# Designing a minibinder against a Sutterella phage tail tube protein

Target, a phage tail tube protein from Sutterella (possibly one domain of it): MDKLAGTCYVKVDGEMLLLQGSLALPLGTASRETIIANGKPVGYSETEVAPYISGTFVVNADFPLETLVNGTAMTVTAECANGLNYTLSDAYLAGDPPEWSPQDNSTVTLRFEGKKGAFA

Starting design, a 93-residue minibinder: PRIKIRVRKPGSGQEVDVDVDLSDPSLSKEEKLSRLEGGIRVLRTAVRSMKAEIRRNADTASEQERRADRQFLLQLMLALLRLAWYHRRVRNQ

A model of the two together, with the target as the first chain:
């Protein structure tokens, strides 16, 4: 019997980020591209995908601003009630510069990338 | 790039204006980092000051004042994160 999806918690160096909406985690550490020769697949190339955690987070008075501003080697964890735990080591803010919508000025979308990612 | 940030509190004369110009190709990495750090300090001070003001006024502020204060604080926080993102990118060049 499938467990219902539980609440996920994201922490940066032990400080809570309040997740709103979806959380994106990598399925694996590689991507593959098919190599085409003469219109036929003849193999594939494989590229390492940087470990990441991406999500949309509530920006409130307790938002861990100083940790995020100062962090160049953060530990970011995603811990979910269904038993999923993912830890990103030596992480930094990546992706596009942080932005928010004027209509949704209580959230921000953040992407963390790091040297190692591990499910526990 | 040239990062211009102007954050104004709604219905108020309060504003924070930060202009970090990194576009001159003659700037060294260290000069770019120094300029970003200057903007970061301004915004960090503004964030801390606004947090302190919100605490001081917690029992007396109207709903409209609370909304304006929260909006101003949130915009300052996001501006600070934006400069921190650029600082990281420059450091890794």
């Amino acid at each position: 019997m499938d467990k219902l999806a539980g609440t996920c918690y994201v922490k940066v160096d032990g400080e809570m980020l309040l997740l709103q909406g979806s959380l994106a985690l990598p399925l694996g550490t590689a991507s593959r591209e098919t190599i085409i020769a003469n219109g036929k697949p003849v193999g594939y190339s494989e590229t390492e995908v940087a470990p990441y955690i991406s999500g949309t987070f509530v920006v409130n008075a307790d938002f861990p601003l100083e940790t995020l501003v100062n962090g160049t080697a953060m530990t970011v964890t995603a811990e979910c009630a269904n038993g999923l735990n993912y830890t990103l080591s030596d992480a930094y803010l990546a992706g596009d510069p942080p932005e928010w919508s004027p209509q949704d000025n209580s959230t921000v979308t953040l992407r963390f990338e790091g040297k190692k990612g591990a499910f526990a | 790039p040239r990062i211009k940030i102007r954050v104004r509190k709604p219905g108020s004369g309060q504003e924070v204006d930060v202009d970090v110009d990194l576009s001159d190709p003659s700037l060294s990495k260290e000069e770019k980092l120094s300029r970003l750090e200057g903007g970061i300090r301004v915004l960090r001070t503004a964030v801390r000051s606004m947090k302190a003001e919100i605490r001081r006024n917690a029992d007396t502020a109207s709903e409209q004042e609370r909304r304006a204060d929260r909006q101003f604080l949130l915009q300052l926080m996001l501006a600070l994160l934006r400069l921190a993102w650029y600082h990281r990118r420059v450091r890794n060049q």

The site is a hydrophobic patch formed by target V59, F63, L65, L68, V69 and V108, bordered by the loop from G95 to W100. Binder helix 2 lies across it with L74, M77, L78, L80, L81 and A84, while W85 rests against the loop. Binder R82 forms a salt bridge with target E99, and R44 and R48 on helix 1 pair with target E66.

All structures and changes in binding described here are predictions, not measurements. Each step makes substitutions in the template, the leading design at that point, and is judged against it.

## Helix 2 along the hydrophobic patch

Step 1 combines Q71S, L74F and L81V, and is predicted to be deleterious. In the template, Q71 meets target N105, L74 meets V59, and L81 sits among target F63, L65, L68 and P98. The variant has no reliable placement, so its contacts are unknown. Valine may be too short for that pocket, but any of the three could contribute.

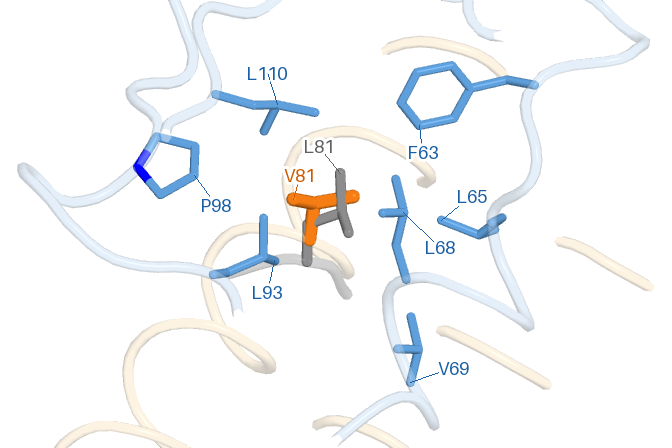
L81V near target F63, L65, L68 and P98, with the old side chain gray, the new one orange and target residues blue. The close-ups each come from a single predicted structure, whose polar contacts are dashed; the text counts only contacts that most of the models share.

With L80I and L81V in step 2, predicted affinity falls sharply and the binding mode is again uncertain. Binder L80 normally covers target L65 and V69, next to the L81 pocket. Both replacements are β-branched, which suits a helix less well and may disturb the fit.

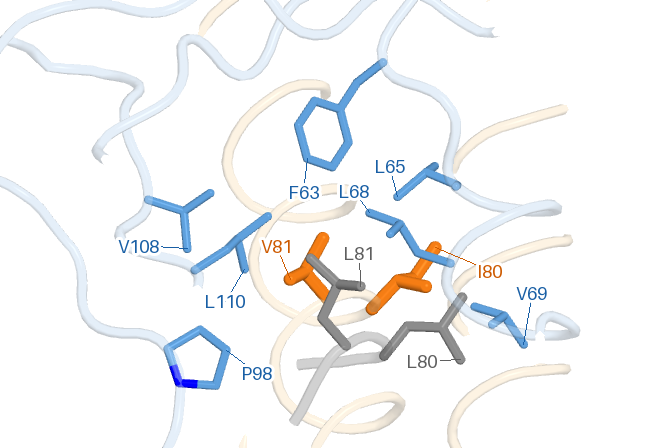
L81V and L80I beside target F63, L65, L68 and V69.

Step 3, Q71D, is predicted to be neutral. The glutamine's contact with target N105 disappears and the aspartate finds no lasting partner, suggesting that this peripheral contact is worth little.

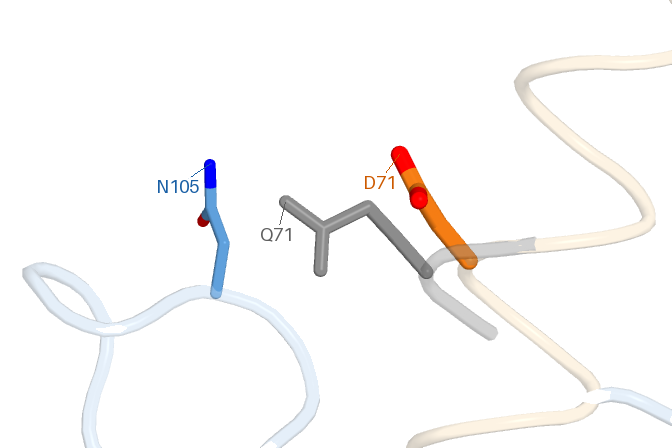
Q71D beside target N105.

Step 4 brings Q75L, L81F and R82Q, and comes out far behind in the prediction, without a dependable complex. The template's Q75 lies against target W100. Phenylalanine may crowd the pocket at binder position 81, and glutamine cannot keep the salt bridge to target E99, but these effects cannot be separated.

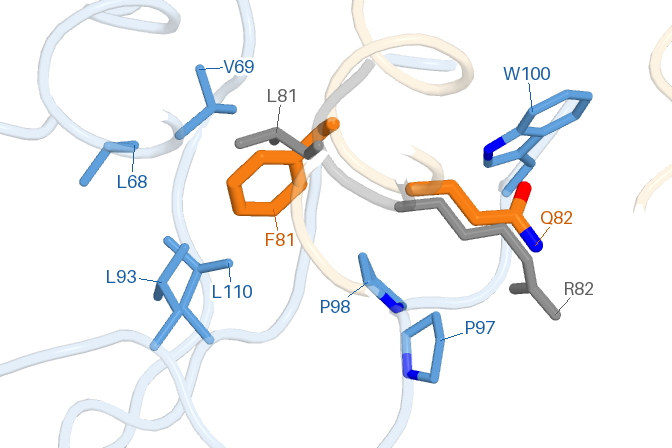
L81F and R82Q near target L68, L93, P97 and P98.

## Around target W100 and V69

L78V, in step 5, is predicted to be beneficial. The leucine touches target W100 and V108; valine keeps both and adds P98 and E99. A shorter side chain plausibly lets the helix settle closer to the loop, so β-branching is evidently acceptable here. V78 enters the template.

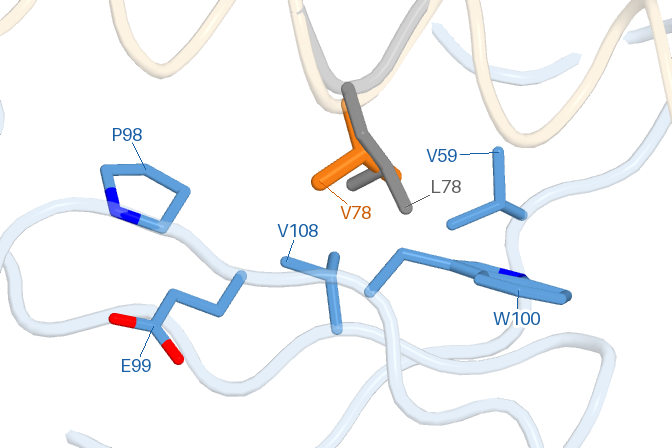
L78V among target V59, P98, E99, W100 and V108.

Step 6 pairs R48K with A84Q, and is predicted to be very harmful, leaving no trustworthy placement. Binder R48 by now only grazes target E66, whereas A84 sits directly against target V69. A longer, polar side chain in that tight spot is the more likely difficulty, though it is not tested alone.

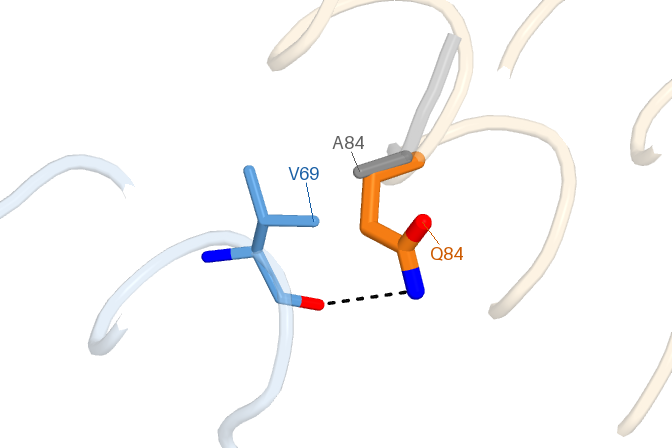
A84Q facing target V69.

Step 7 tries Q71D on the V78 template, and predicted affinity holds level. Faint contacts with target W100 and N105 become equally faint ones with W100 and S106. Binder L74 gains target N60 and V78 gains V59, to no apparent benefit, and Q71 stays.

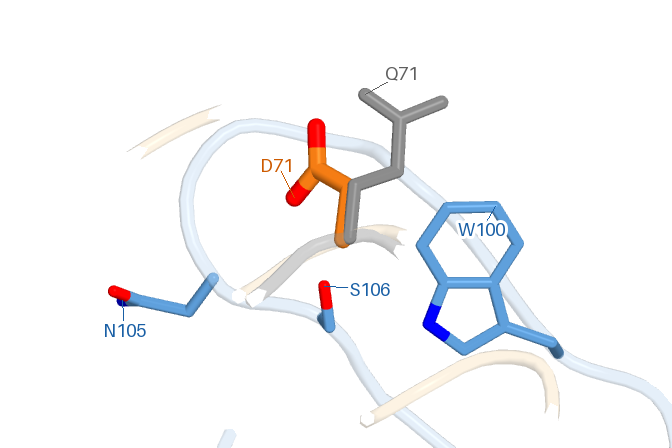
Q71D near target W100, N105 and S106.

## The middle of helix 2

In step 8, L81M comes out behind in the prediction. Methionine retains target F63, L65, L68 and P98 and also reaches V108, so the contacts alone do not explain the loss. Its flexible, unbranched chain may fill the pocket less snugly than leucine.

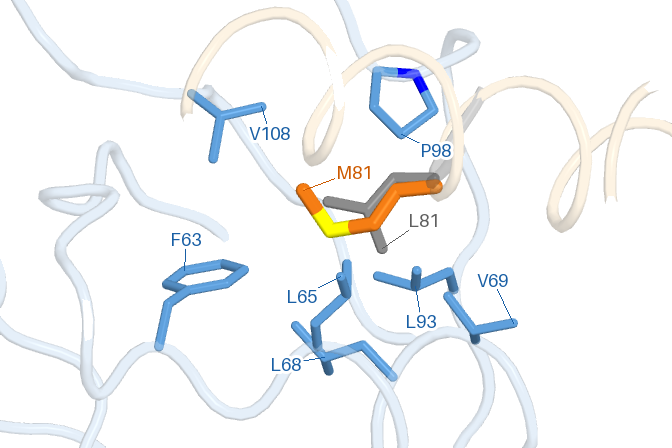
L81M among target F63, L65, L68, P98 and V108.

Step 9 introduces L80M and R82K, and predicted affinity rises. M80 covers target L65 and V69 as leucine does. K82, like the arginine, lies against target P97 and E99 and bridges to the glutamate. Binder R44 loses its hydrogen bond to target N70. Nothing in these contacts accounts for the gain or assigns it to one substitution, and both are carried forward.

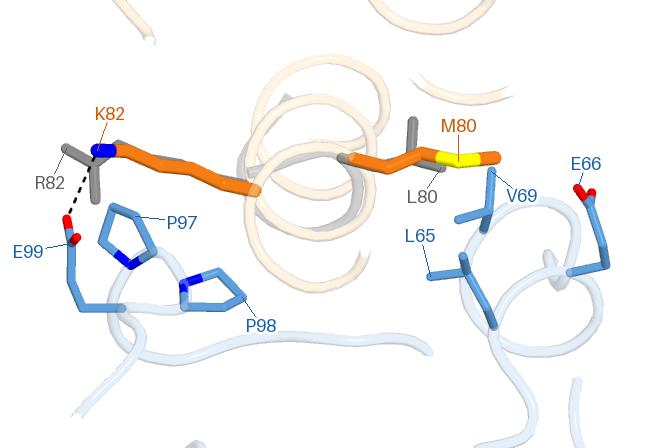
R82K and L80M with target L65, V69, P97 and E99.

## The edge at target V59, W100 and S106

Step 10 returns to Q71D and is predicted to be harmless, though no help. Glutamine brushes target W100, and aspartate brushes W100 and S106, apparently too lightly to matter. The template is unchanged.

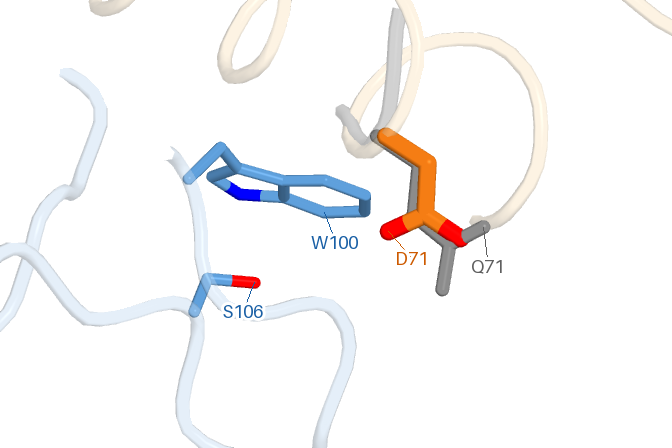
Q71D next to target W100 and S106.

Step 11 combines M50S, Q71D and L74A, and comes out far ahead in the prediction. Binder L74 spans target V59, N60 and W100, while alanine touches only V59. D71 now rests against target W100 and hydrogen-bonds to S106. Position 50, on helix 1, has no persistent target contact in either form. Binder L73 gains target A61 and L81 gains V69, while K82 loses its close packing with E99 but keeps the salt bridge.

Removing bulk at position 74 may let this end of the helix approach the target. Since Q71D alone is neutral, the gain seems to need at least one of its companions, and an indirect effect of M50S cannot be excluded. All three join the template.

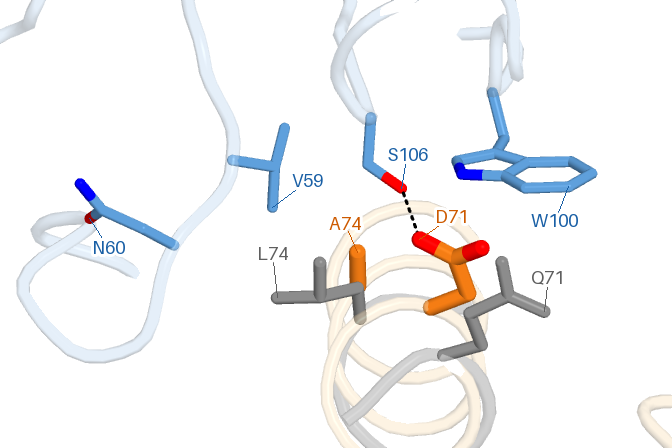
L74A and Q71D beside target V59, N60, W100 and S106.

Q75I, M77N and L81H make up step 12, which is predicted to be strongly deleterious and gives no credible binding mode. In the template, Q75 meets target W100, M77 covers target V59, F63 and L65, and L81 contacts target F63, L68, V69, L93 and P98. Asparagine and histidine would probably bury polar groups with few hydrogen-bond partners.

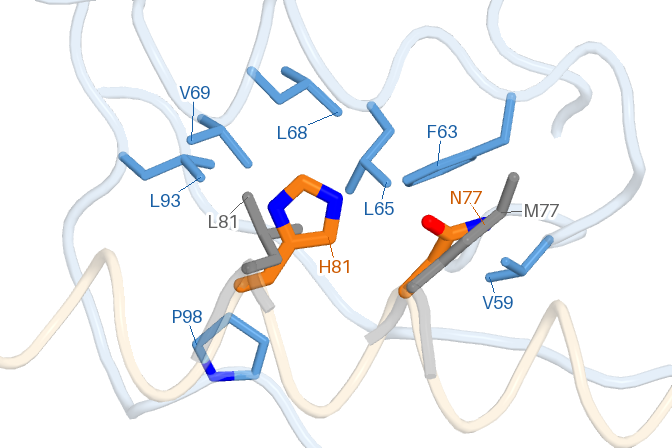
L81H and M77N laid onto the template's pose, near target V59, F63, L65 and L68.

For D71Y, in step 13, predicted affinity is about the same. Tyrosine keeps target W100 and trades the S106 hydrogen bond for contact with P102, while binder R44 loses its packing against target E66. The hydrogen bond thus appears replaceable. D71 remains.

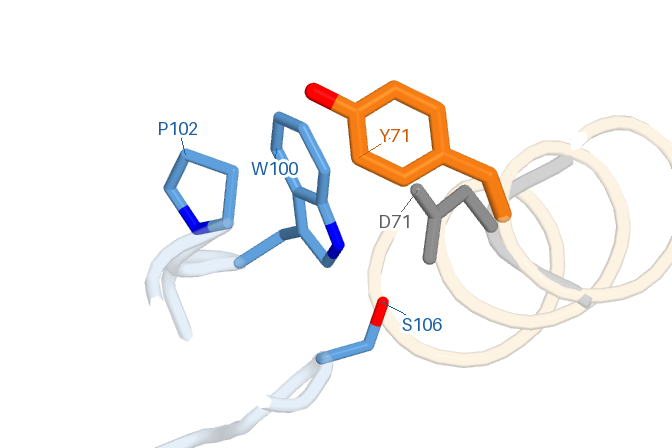
D71Y with target W100, P102 and S106.

## The pocket at target L68 and its surroundings

Step 14 makes L81E, K82R and Y86F, and predicted affinity drops steeply, with the complex left uncertain. Binder K82 and Y86 both lie against target P97, and their replacements are conservative; arginine already bridges to target E99 in the starting design. Burying a carboxylate in the nonpolar L81 pocket is the likeliest cost.

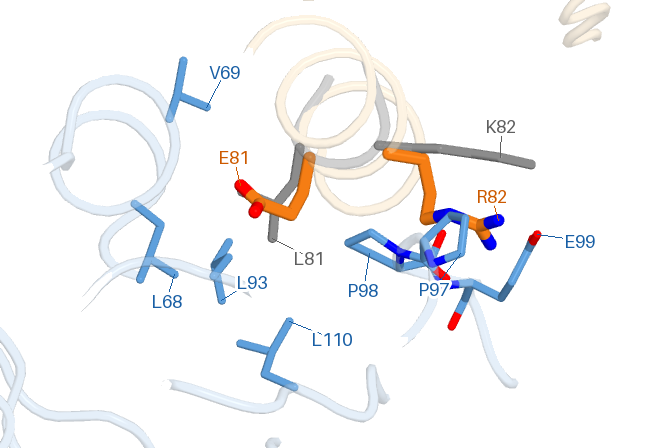
L81E and K82R laid onto the template's pose, near target L68, L93, P97 and E99.

Step 15, with A74F, L81K and R88D, is predicted to be severely harmful, and the variant cannot be placed with confidence. Phenylalanine restores bulk beside target V59, lysine puts a charge into the pocket, and aspartate replaces the long side chain lying against target Y92. Each could contribute.

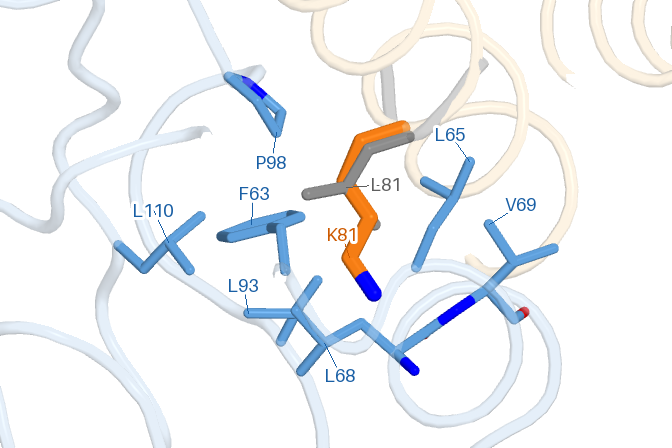
L81K laid onto the template's pose, among target F63, L68, V69, L93 and P98.

R48K and Q75R together, in step 16, are predicted to be neutral and are not adopted. Position 48 loses its marginal contact with target E66. R75 lies against target W100 as glutamine does, although binder D71 no longer does so. This tolerance of K48 supports A84Q as the cause of the loss in step 6, albeit on a different template.

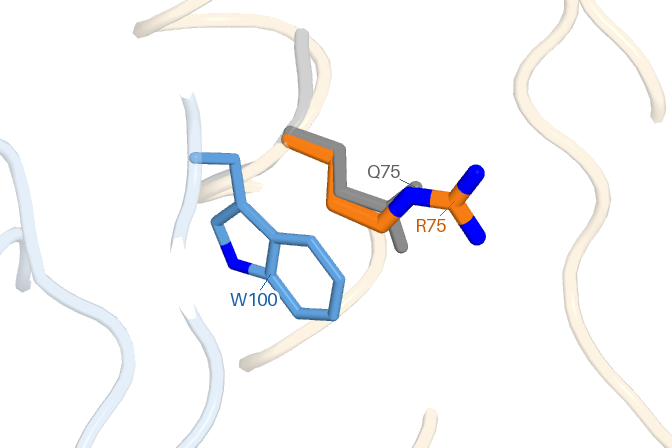
Q75R against target W100.

Step 17, L81A, comes out behind in the prediction. Alanine keeps target P98 but loses F63, L68, V69 and L93, presumably leaving a cavity. A new hydrogen bond from binder K51 to the backbone of target A61 does not make up for it.

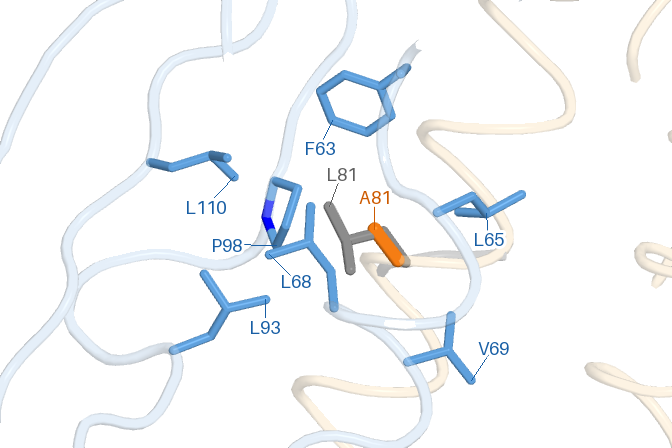
L81A with target F63, L68, V69, L93 and P98.

## The whole complex

The best design overall is the template from step 11, carrying M50S, Q71D, L74A, L78V, L80M and R82K. It comes out far ahead of the start in the prediction, and its interface is modelled with confidence.

Final design: PRIKIRVRKPGSGQEVDVDVDLSDPSLSKEEKLSRLEGGIRVLRTAVRSSKAEIRRNADTASEQERRADRDFLAQLMVAMLKLAWYHRRVRNQ

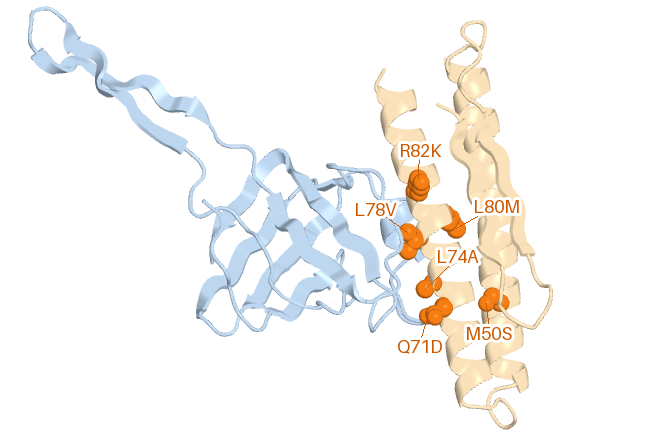
The final complex, with the target pale blue, the binder pale orange and side chains that differ from the start as orange spheres.

## What this target wants

The predictions favor a helix with a closely fitted hydrophobic face. At its center is binder L81, in the pocket of target F63, L68, V69, L93 and P98. Methionine and alanine are each worse there, and every combination containing valine, phenylalanine, histidine, glutamate or lysine also loses. Binder M77 and M80 extend the nonpolar cover over target L65.

Small side chains appear to suit the close approaches: binder V78 against the target's P98 to W100 segment and, on evidence from combined substitutions, A74 against target V59 and A84 against target V69.

Around this core, the favored design keeps a positive charge at binder position 82 for target E99, and R44 for target E66. Binder W85 lies along the target loop and hydrogen-bonds to the backbone of A94, although neither it nor R44 is varied. The rim is more permissive: binder position 71 accepts glutamine, aspartate or tyrosine, depending on the template, and lysine at 48 with arginine at 75 is tolerated.

The predictions argue against polar or charged groups at binder positions 77 and 81, added bulk at 74 and 84, and choosing a side chain simply because it reaches more of the target.